# A nanobody on the helix and strand edge of an HMA domain

The surface this nanobody covered was one flank of an HMA domain-containing protein from Actinomycetota, where a helix runs beside the exposed edge of a β-strand. Such an edge offers backbone hydrogen bonds to any partner that can lie along it.

Target sequence: MTTSIYTVIGMTCEHCVNSVSTEVGNLAGVKRVEVALDTGRVTVMSQGPLAAGQVAAAVEEAGYELATSGSGATR

Starting nanobody: QVQLQESGGGLVQAGGSLRLSCAASGIEGLNYNAAWYRQTPGKQRERIAIIYSSGRIDYVDSVKGRFTISRDDAKNTMYLQMNSLIPEDTAVYYCNLLVNEGYRATLFWGRGTQVTVSS

Predicted complex (target, then binder):
Amino acid sequence: MTTSIYTVIGMTCEHCVNSVSTEVGNLAGVKRVEVALDTGRVTVMSQGPLAAGQVAAAVEEAGYELATSGSGATR
Amino acid sequence: QVQLQESGGGLVQAGGSLRLSCAASGIEGLNYNAAWYRQTPGKQRERIAIIYSSGRIDYVDSVKGRFTISRDDAKNTMYLQMNSLIPEDTAVYYCNLLVNEGYRATLFWGRGTQVTVSS
Repeated sequence: MTTSIYTVIGMTCEHCVNSVSTEVGNLAGVKRVEVALDTGRVTVMSQGPLAAGQVAAAVEEAGYELATSGSGATR
Repeated sequence: QVQLQESGGGLVQAGGSLRLSCAASGIEGLNYNAAWYRQTPGKQRERIAIIYSSGRIDYVDSVKGRFTISRDDAKNTMYLQMNSLIPEDTAVYYCNLLVNEGYRATLFWGRGTQVTVSS
């Protein structure tokens, strides 16, 4: 079981959190997804490693963007 | 911890009926949406029925009038009544919960139960 942590930009409501959870949760091997609206944090538990591009695509399908590591964003 | 276990799958002839159950533990007092998905080999899981925490229910067109989603909060169990089954309904059926705790949501999958509809 692998735990991966991502930050998603632009989530402002519970509907947004549901959409991101659903799209990320439908990725192959994912067993659990937790999405925190106040931080934009997405925690994914999966049976194997997830490609970062797969997660980014799932987040974009939900209508949002994955934050890039080291971008200097203040949030 | 929330855990989900599906049951009620099996082999059934076309025109027959099955009732799937999804027993959930750890959900007492929680606000959640419950859904049934199904998956055929080589494809993504597709949502076929959802019951929202508000009680609103939606179905995809292919199952409307044949499938009924429900839940029994006293037993923490969700159901999918499947009538007038056709071979195209053959799939692994998954229970899915999306639990909302204010500014945090957590999505859980069950392990799946096989439904096979023979002609």

All structures and effects here came from computational prediction, and none was confirmed by experiment. Numbering is sequential along each chain and follows no antibody scheme.

At the start, the binder's CDR3 loop followed the strand edge, with Y103, A105 and L107 bonding backbone to backbone with target L37, V35 and V33. Binder R104 formed a salt bridge with target E34, while T106 and F108 rested against target R32. On the helix, binder L98 and N100 met target N18, and framework residues R45 and W109 bonded to the backbone of target G25.

Each trial changed the working design, meaning the best binder found up to that point.

## CDR3 along the strand edge

The first trial combined G102A, R104K and L107E, and the variant was expected to be a weaker binder. No reliable pose emerged, so its contacts were unknown. L107 had packed against target S21, and a charged glutamate may be costly in a leucine's place, though the other changes could have contributed. The starting design stayed.

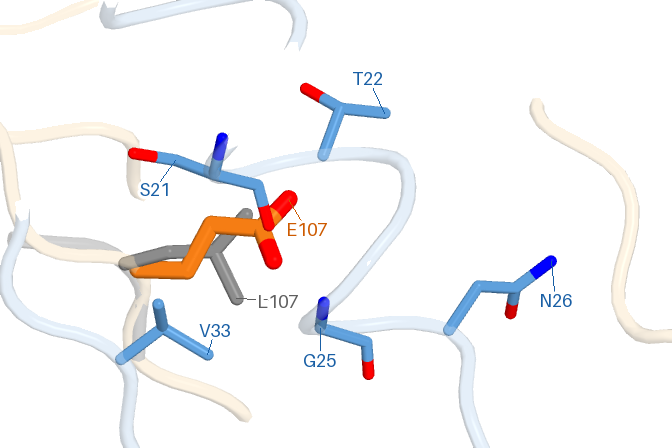
L107E laid onto the earlier pose near target S21, T22 and V33, with the old side chain gray, the new one orange and target residues blue. Here and below, any dashes link polar atoms that lie close in one sampled model; the text goes by what most predictions agree on, which may be fewer bonds.

L98T, R104K and T106L came next, also giving what was expected to be a weaker binder. The original residues had touched target N18, R32 and E34, but the variant could not be placed with confidence. It was set aside.

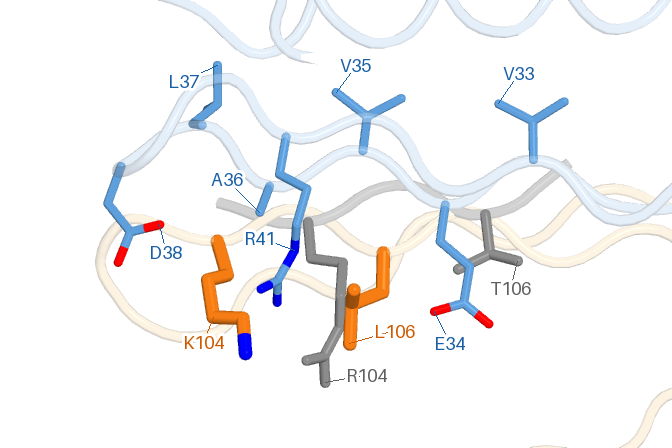
R104K and T106L beside target V33, E34 and V35.

With T106L alone, the nanobody was expected to be a stronger binder. Threonine had packed against target R32 and E34; leucine lay against E34, and neighbouring L107 gained packing with target V33. Charged side chains have hydrocarbon stems, which a leucine can plausibly cover better than a threonine. The previous setback therefore probably involved L98T, R104K or both. T106L entered the working design.

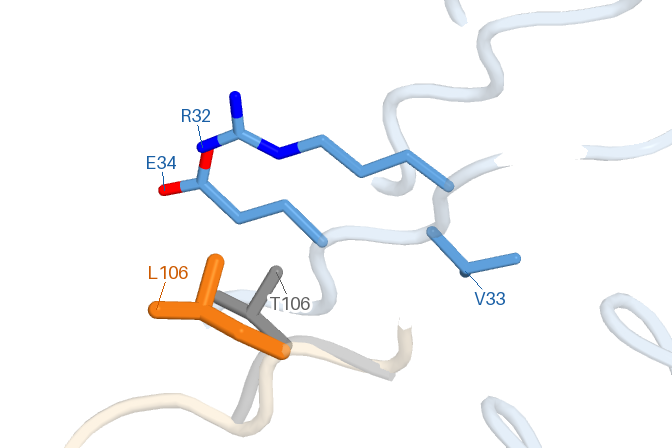
T106L with target R32, V33 and E34.

The pair L107I and F108Y was expected to make a much weaker binder. L107 had touched target S21 and V33, and F108 target R32, but no dependable pose remained. Isoleucine branches closer to the backbone and tyrosine adds a hydroxyl, and either might have disturbed the fit. Neither was kept.

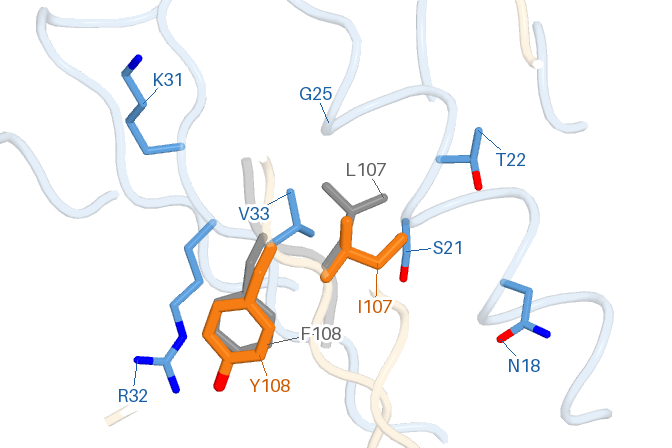
L107I and F108Y near target S21, R32 and V33.

A much weaker binder was also expected from N100T, Y103S and L106T. Together they removed the amide that bonded to target N18, shrank the residue paired with target L37 and undid the leucine on target E34. The placement was too uncertain to show which mattered, and all three were dropped.

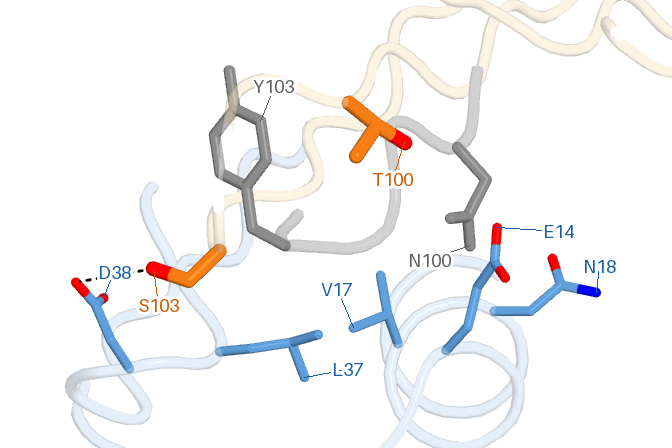
Y103S and N100T near target N18 and L37.

Y103G with F108V produced a design expected to be a stronger binder. Glycine kept the backbone bond to target L37, which needs no side chain, and valine took over from phenylalanine against target R32. Binder R104 shifted its packing from target E34 to A36, while A105 and L107 lost packing with target V17 and V33. These contacts did not explain the gain, nor could either change claim it alone. Both were carried forward.

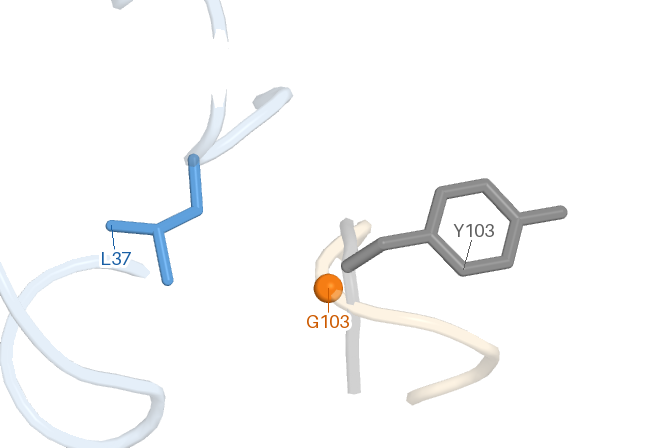
Y103G beside target L37.

## CDR2 and the middle of CDR3

After R56S, in CDR2, the nanobody was expected to be about as strong a binder as before. Neither arginine nor serine made steady contact with the target, which fits a position outside the interface. The working design kept R56.

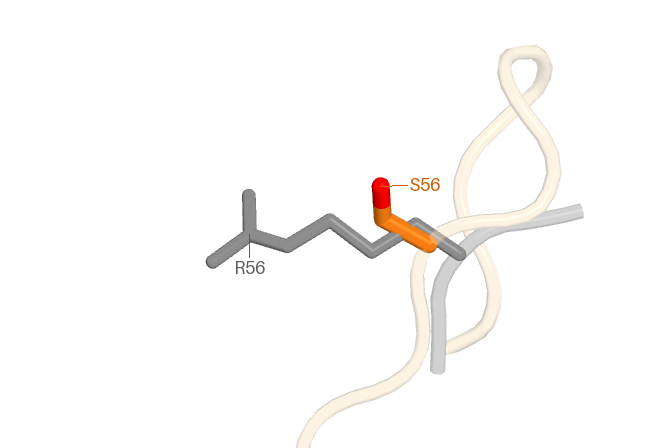
R56S, with no target residue close enough to be drawn.

The single change A105H was expected to yield a much weaker binder. Histidine preserved alanine's backbone bond to target V35 and added packing with target E14 and V17, but binder N100 lost its hydrogen bond to target N18. The ring probably crowded the space between loop and helix, a reminder that extra contacts need not help. Alanine stayed.

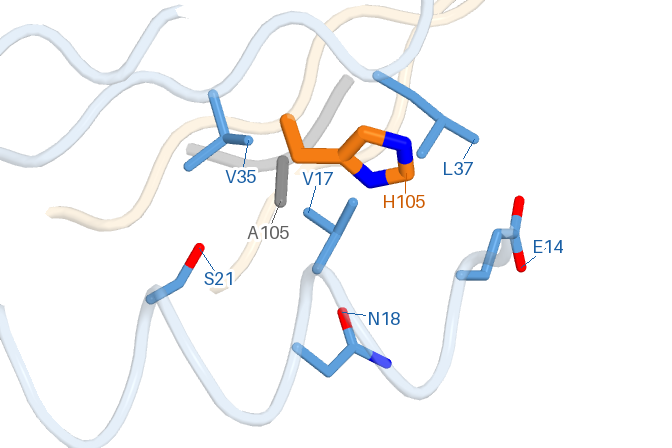
A105H among target E14, V17, N18 and V35.

L106S, also tested alone, left what was expected to be a much weaker binder. Where leucine had packed against target E34, serine only grazed V33 and E34. Together with the earlier threonine comparison, this suggested that the position needs a sizeable nonpolar side chain. Leucine was retained.

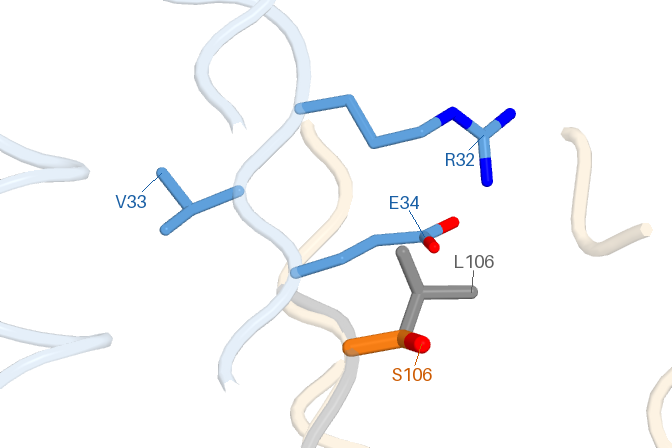
L106S facing target R32, V33 and E34.

Next came L30I, S53R and R104G, and this variant was expected to be a stronger binder. Position 30, in CDR1, had no steady target contact before or after. Neither had S53, but the new arginine formed a salt bridge with target E14. Glycine 104 gave up packing with target A36 and only brushed V17, V35 and L37.

Elsewhere, binder Q44 and A105 gained packing with target N26 and V17, and G103 lost its backbone bond to target L37. The new charge pair was a plausible source of the gain, although it was not isolated. All three changes joined the working design.

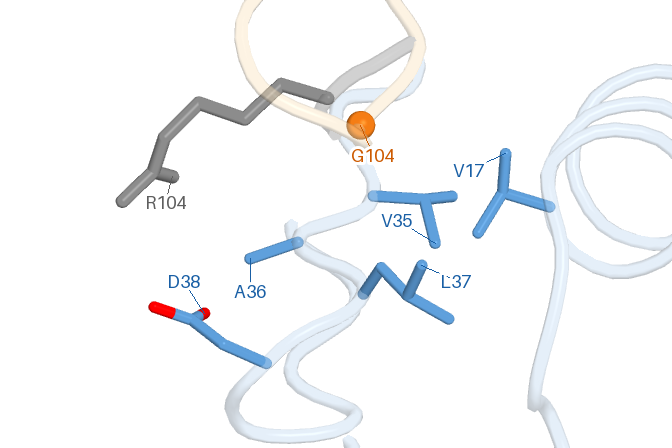
R104G near target V17, V35, A36 and L37.

## Contacts spanning helix and strand

N100F and L106T together were expected to give a much weaker binder, and the nanobody adopted a different pose. N100 had packed against target E14 and bonded to N18, whereas phenylalanine, with no side-chain hydrogen-bonding group, lay against N18 and S21. Threonine 106 exchanged leucine's packing on target R32 and E34 for a hydrogen bond to R32. The new contacts apparently did not compensate, and the pair was discarded.

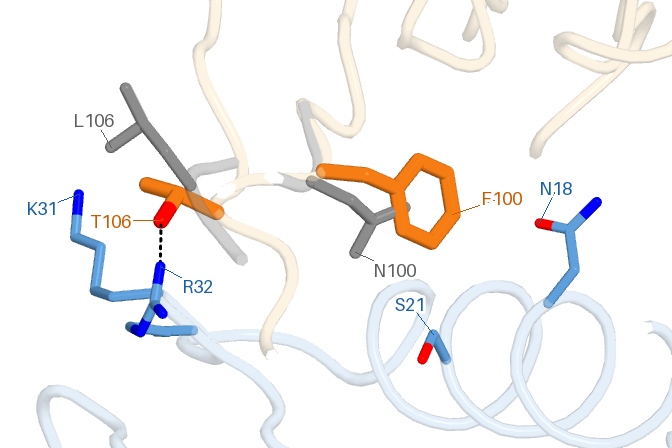
N100F and L106T with target N18, S21 and R32, the old binder laid onto the new pose.

Introducing N100K, A105D and L106K likewise led to an expectation of a much weaker binder. No convincing pose was found. Three charges had replaced residues contacting target N18, V17 and E34, and aspartate may have been especially awkward beside the nonpolar V17. None was adopted.

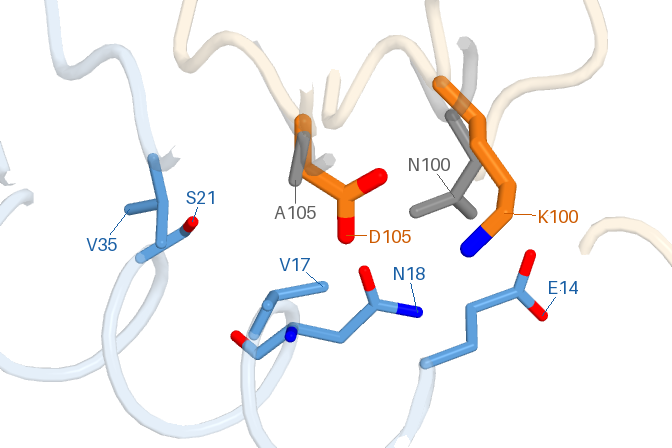
A105D and N100K laid onto the earlier pose near target E14, V17 and N18.

The variant with R53S, R56S and V108F was expected to be a much weaker binder. Its position on the target was unresolved. Since R56S had been neutral earlier, suspicion fell on removing the salt bridge to target E14, returning a ring beside target R32, or both. The working design stood.

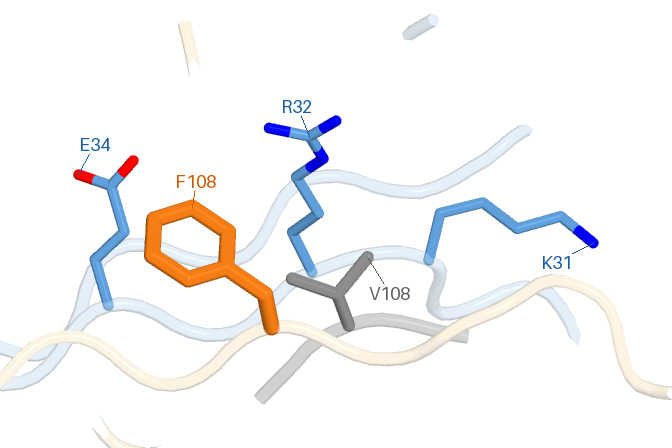
V108F near target K31, R32 and E34.

R53A paired with L107Y was also expected to make a much weaker binder. Alanine could not pair with target E14, and tyrosine brought a large ring to where leucine had met target S21. Without a trustworthy pose, their effects could not be separated. Both were rejected.

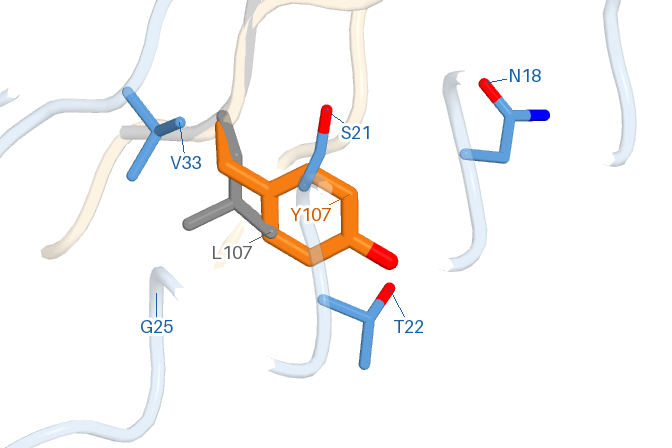
L107Y laid onto the earlier pose near target S21, T22 and V33.

For L98W, L107Y and V108F, the expectation was again a much weaker binder. Aromatic rings replaced aliphatic side chains that had packed against target N18, S21 and R32. Crowding was a reasonable guess, but the complex was too uncertain to confirm it. The changes were not kept.

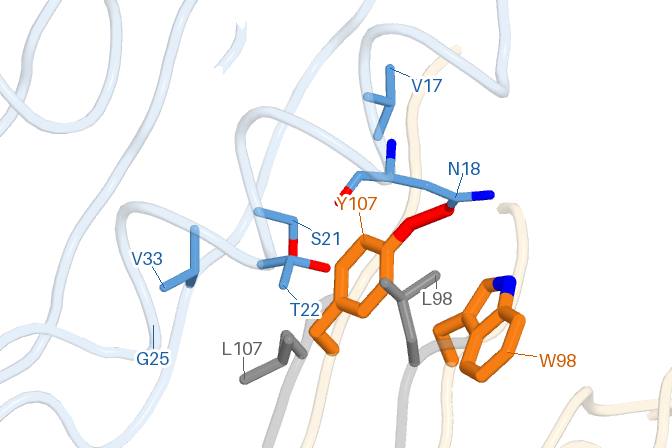
L107Y and L98W near target N18, S21 and V33.

R53N, L98H and N100K gave a design expected to be a much weaker binder. Asparagine 53 lost the salt bridge to target E14. Histidine 98 still packed against target N18 and added a hydrogen bond to S21, while lysine 100 touched N18 without bonding to it. Binder G103 regained its bond to target L37, but Q44 and R45 lost contacts with target N26, and V108 with target R32. The losses apparently outweighed the gains, and the variant was dropped.

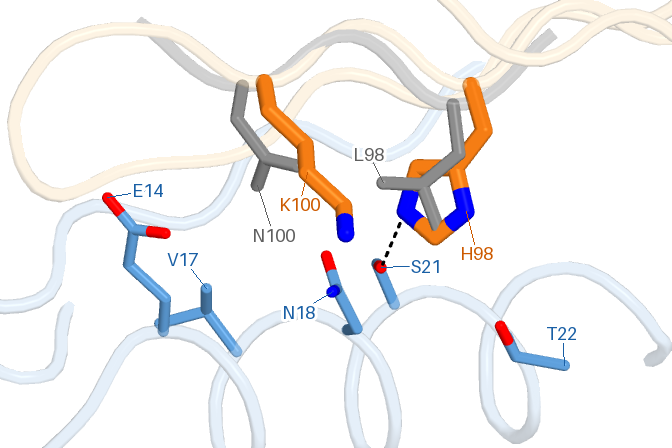
L98H and N100K with target E14, N18 and S21.

Combining N100F with V108F was expected to result in a much weaker binder. It removed the amide bonded to target N18 and enlarged the residue against target R32, leaving no credible pose. The starting design had accommodated F108, so phenylalanine there was not prohibitive in every setting. N100 and V108 stayed.

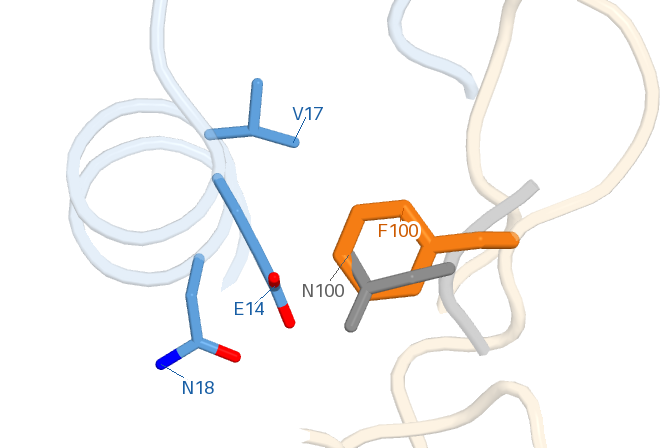
N100F near target E14, V17 and N18.

With L107H as its only change, the nanobody was expected to be a much weaker binder. Leucine had packed against target S21 while its backbone bonded to target V33; the histidine variant could not be placed reliably. A flat, polar ring probably suits this junction of helix and strand poorly. Leucine remained.

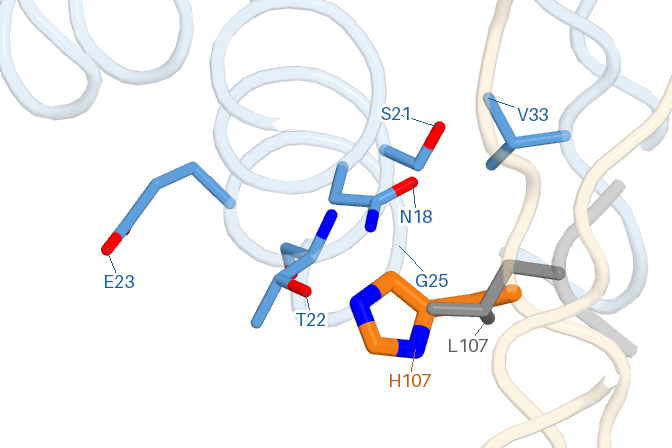
L107H laid onto the earlier pose near target S21, T22 and V33.

G104L, L106T and L107I were expected to give a much weaker binder as well. They added bulk where glycine had skimmed target V17, V35 and L37, and replaced both leucines along the strand. With no secure pose, the cause stayed uncertain, though threonine at 106 had already compared poorly with leucine. The working design was unchanged.

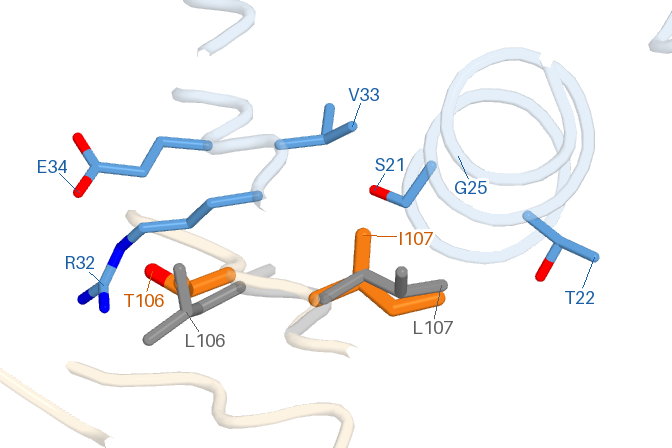
L107I and L106T near target S21, R32, V33 and E34.

## The whole interface

The best design carried L30I, S53R, Y103G, R104G, T106L and F108V, and was expected to be a much stronger binder than the start. In its confidently predicted complex, framework residues also reached the strand, with binder V2 bonding to target R32 and W109 pairing backbones with target K31.

Final nanobody: QVQLQESGGGLVQAGGSLRLSCAASGIEGINYNAAWYRQTPGKQRERIAIIYRSGRIDYVDSVKGRFTISRDDAKNTMYLQMNSLIPEDTAVYYCNLLVNEGGGALLVWGRGTQVTVSS

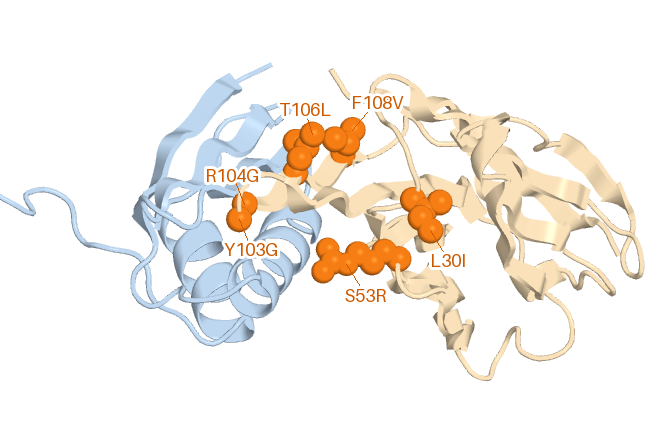
The final complex, with the target pale blue, the binder pale orange and side chains that differ from the start as orange spheres.

The predictions favor a binder whose CDR3 lies along the target's strand edge, with positions 105 and 107 bonding to the backbones of target V35 and V33. The clearest side-chain preferences, supported by single changes, are a small alanine at 105 by target V17, leucine at 106 over target R32 and E34, and leucine at 107 against target S21.

Evidence from combined changes also favors arginine at 53 opposite target E14, leucine at 98 and a hydrogen-bonding asparagine at 100 by target N18, and compact valine at 108 by target R32. Glycine suffices at 103 and 104, while framework Q44, R45 and W109 hold the end of the helix at target G25 and N26. The predictions argue against histidine at 105 or 107, small polar residues at 106 and, more tentatively, new rings or charges where CDR3 meets the helix.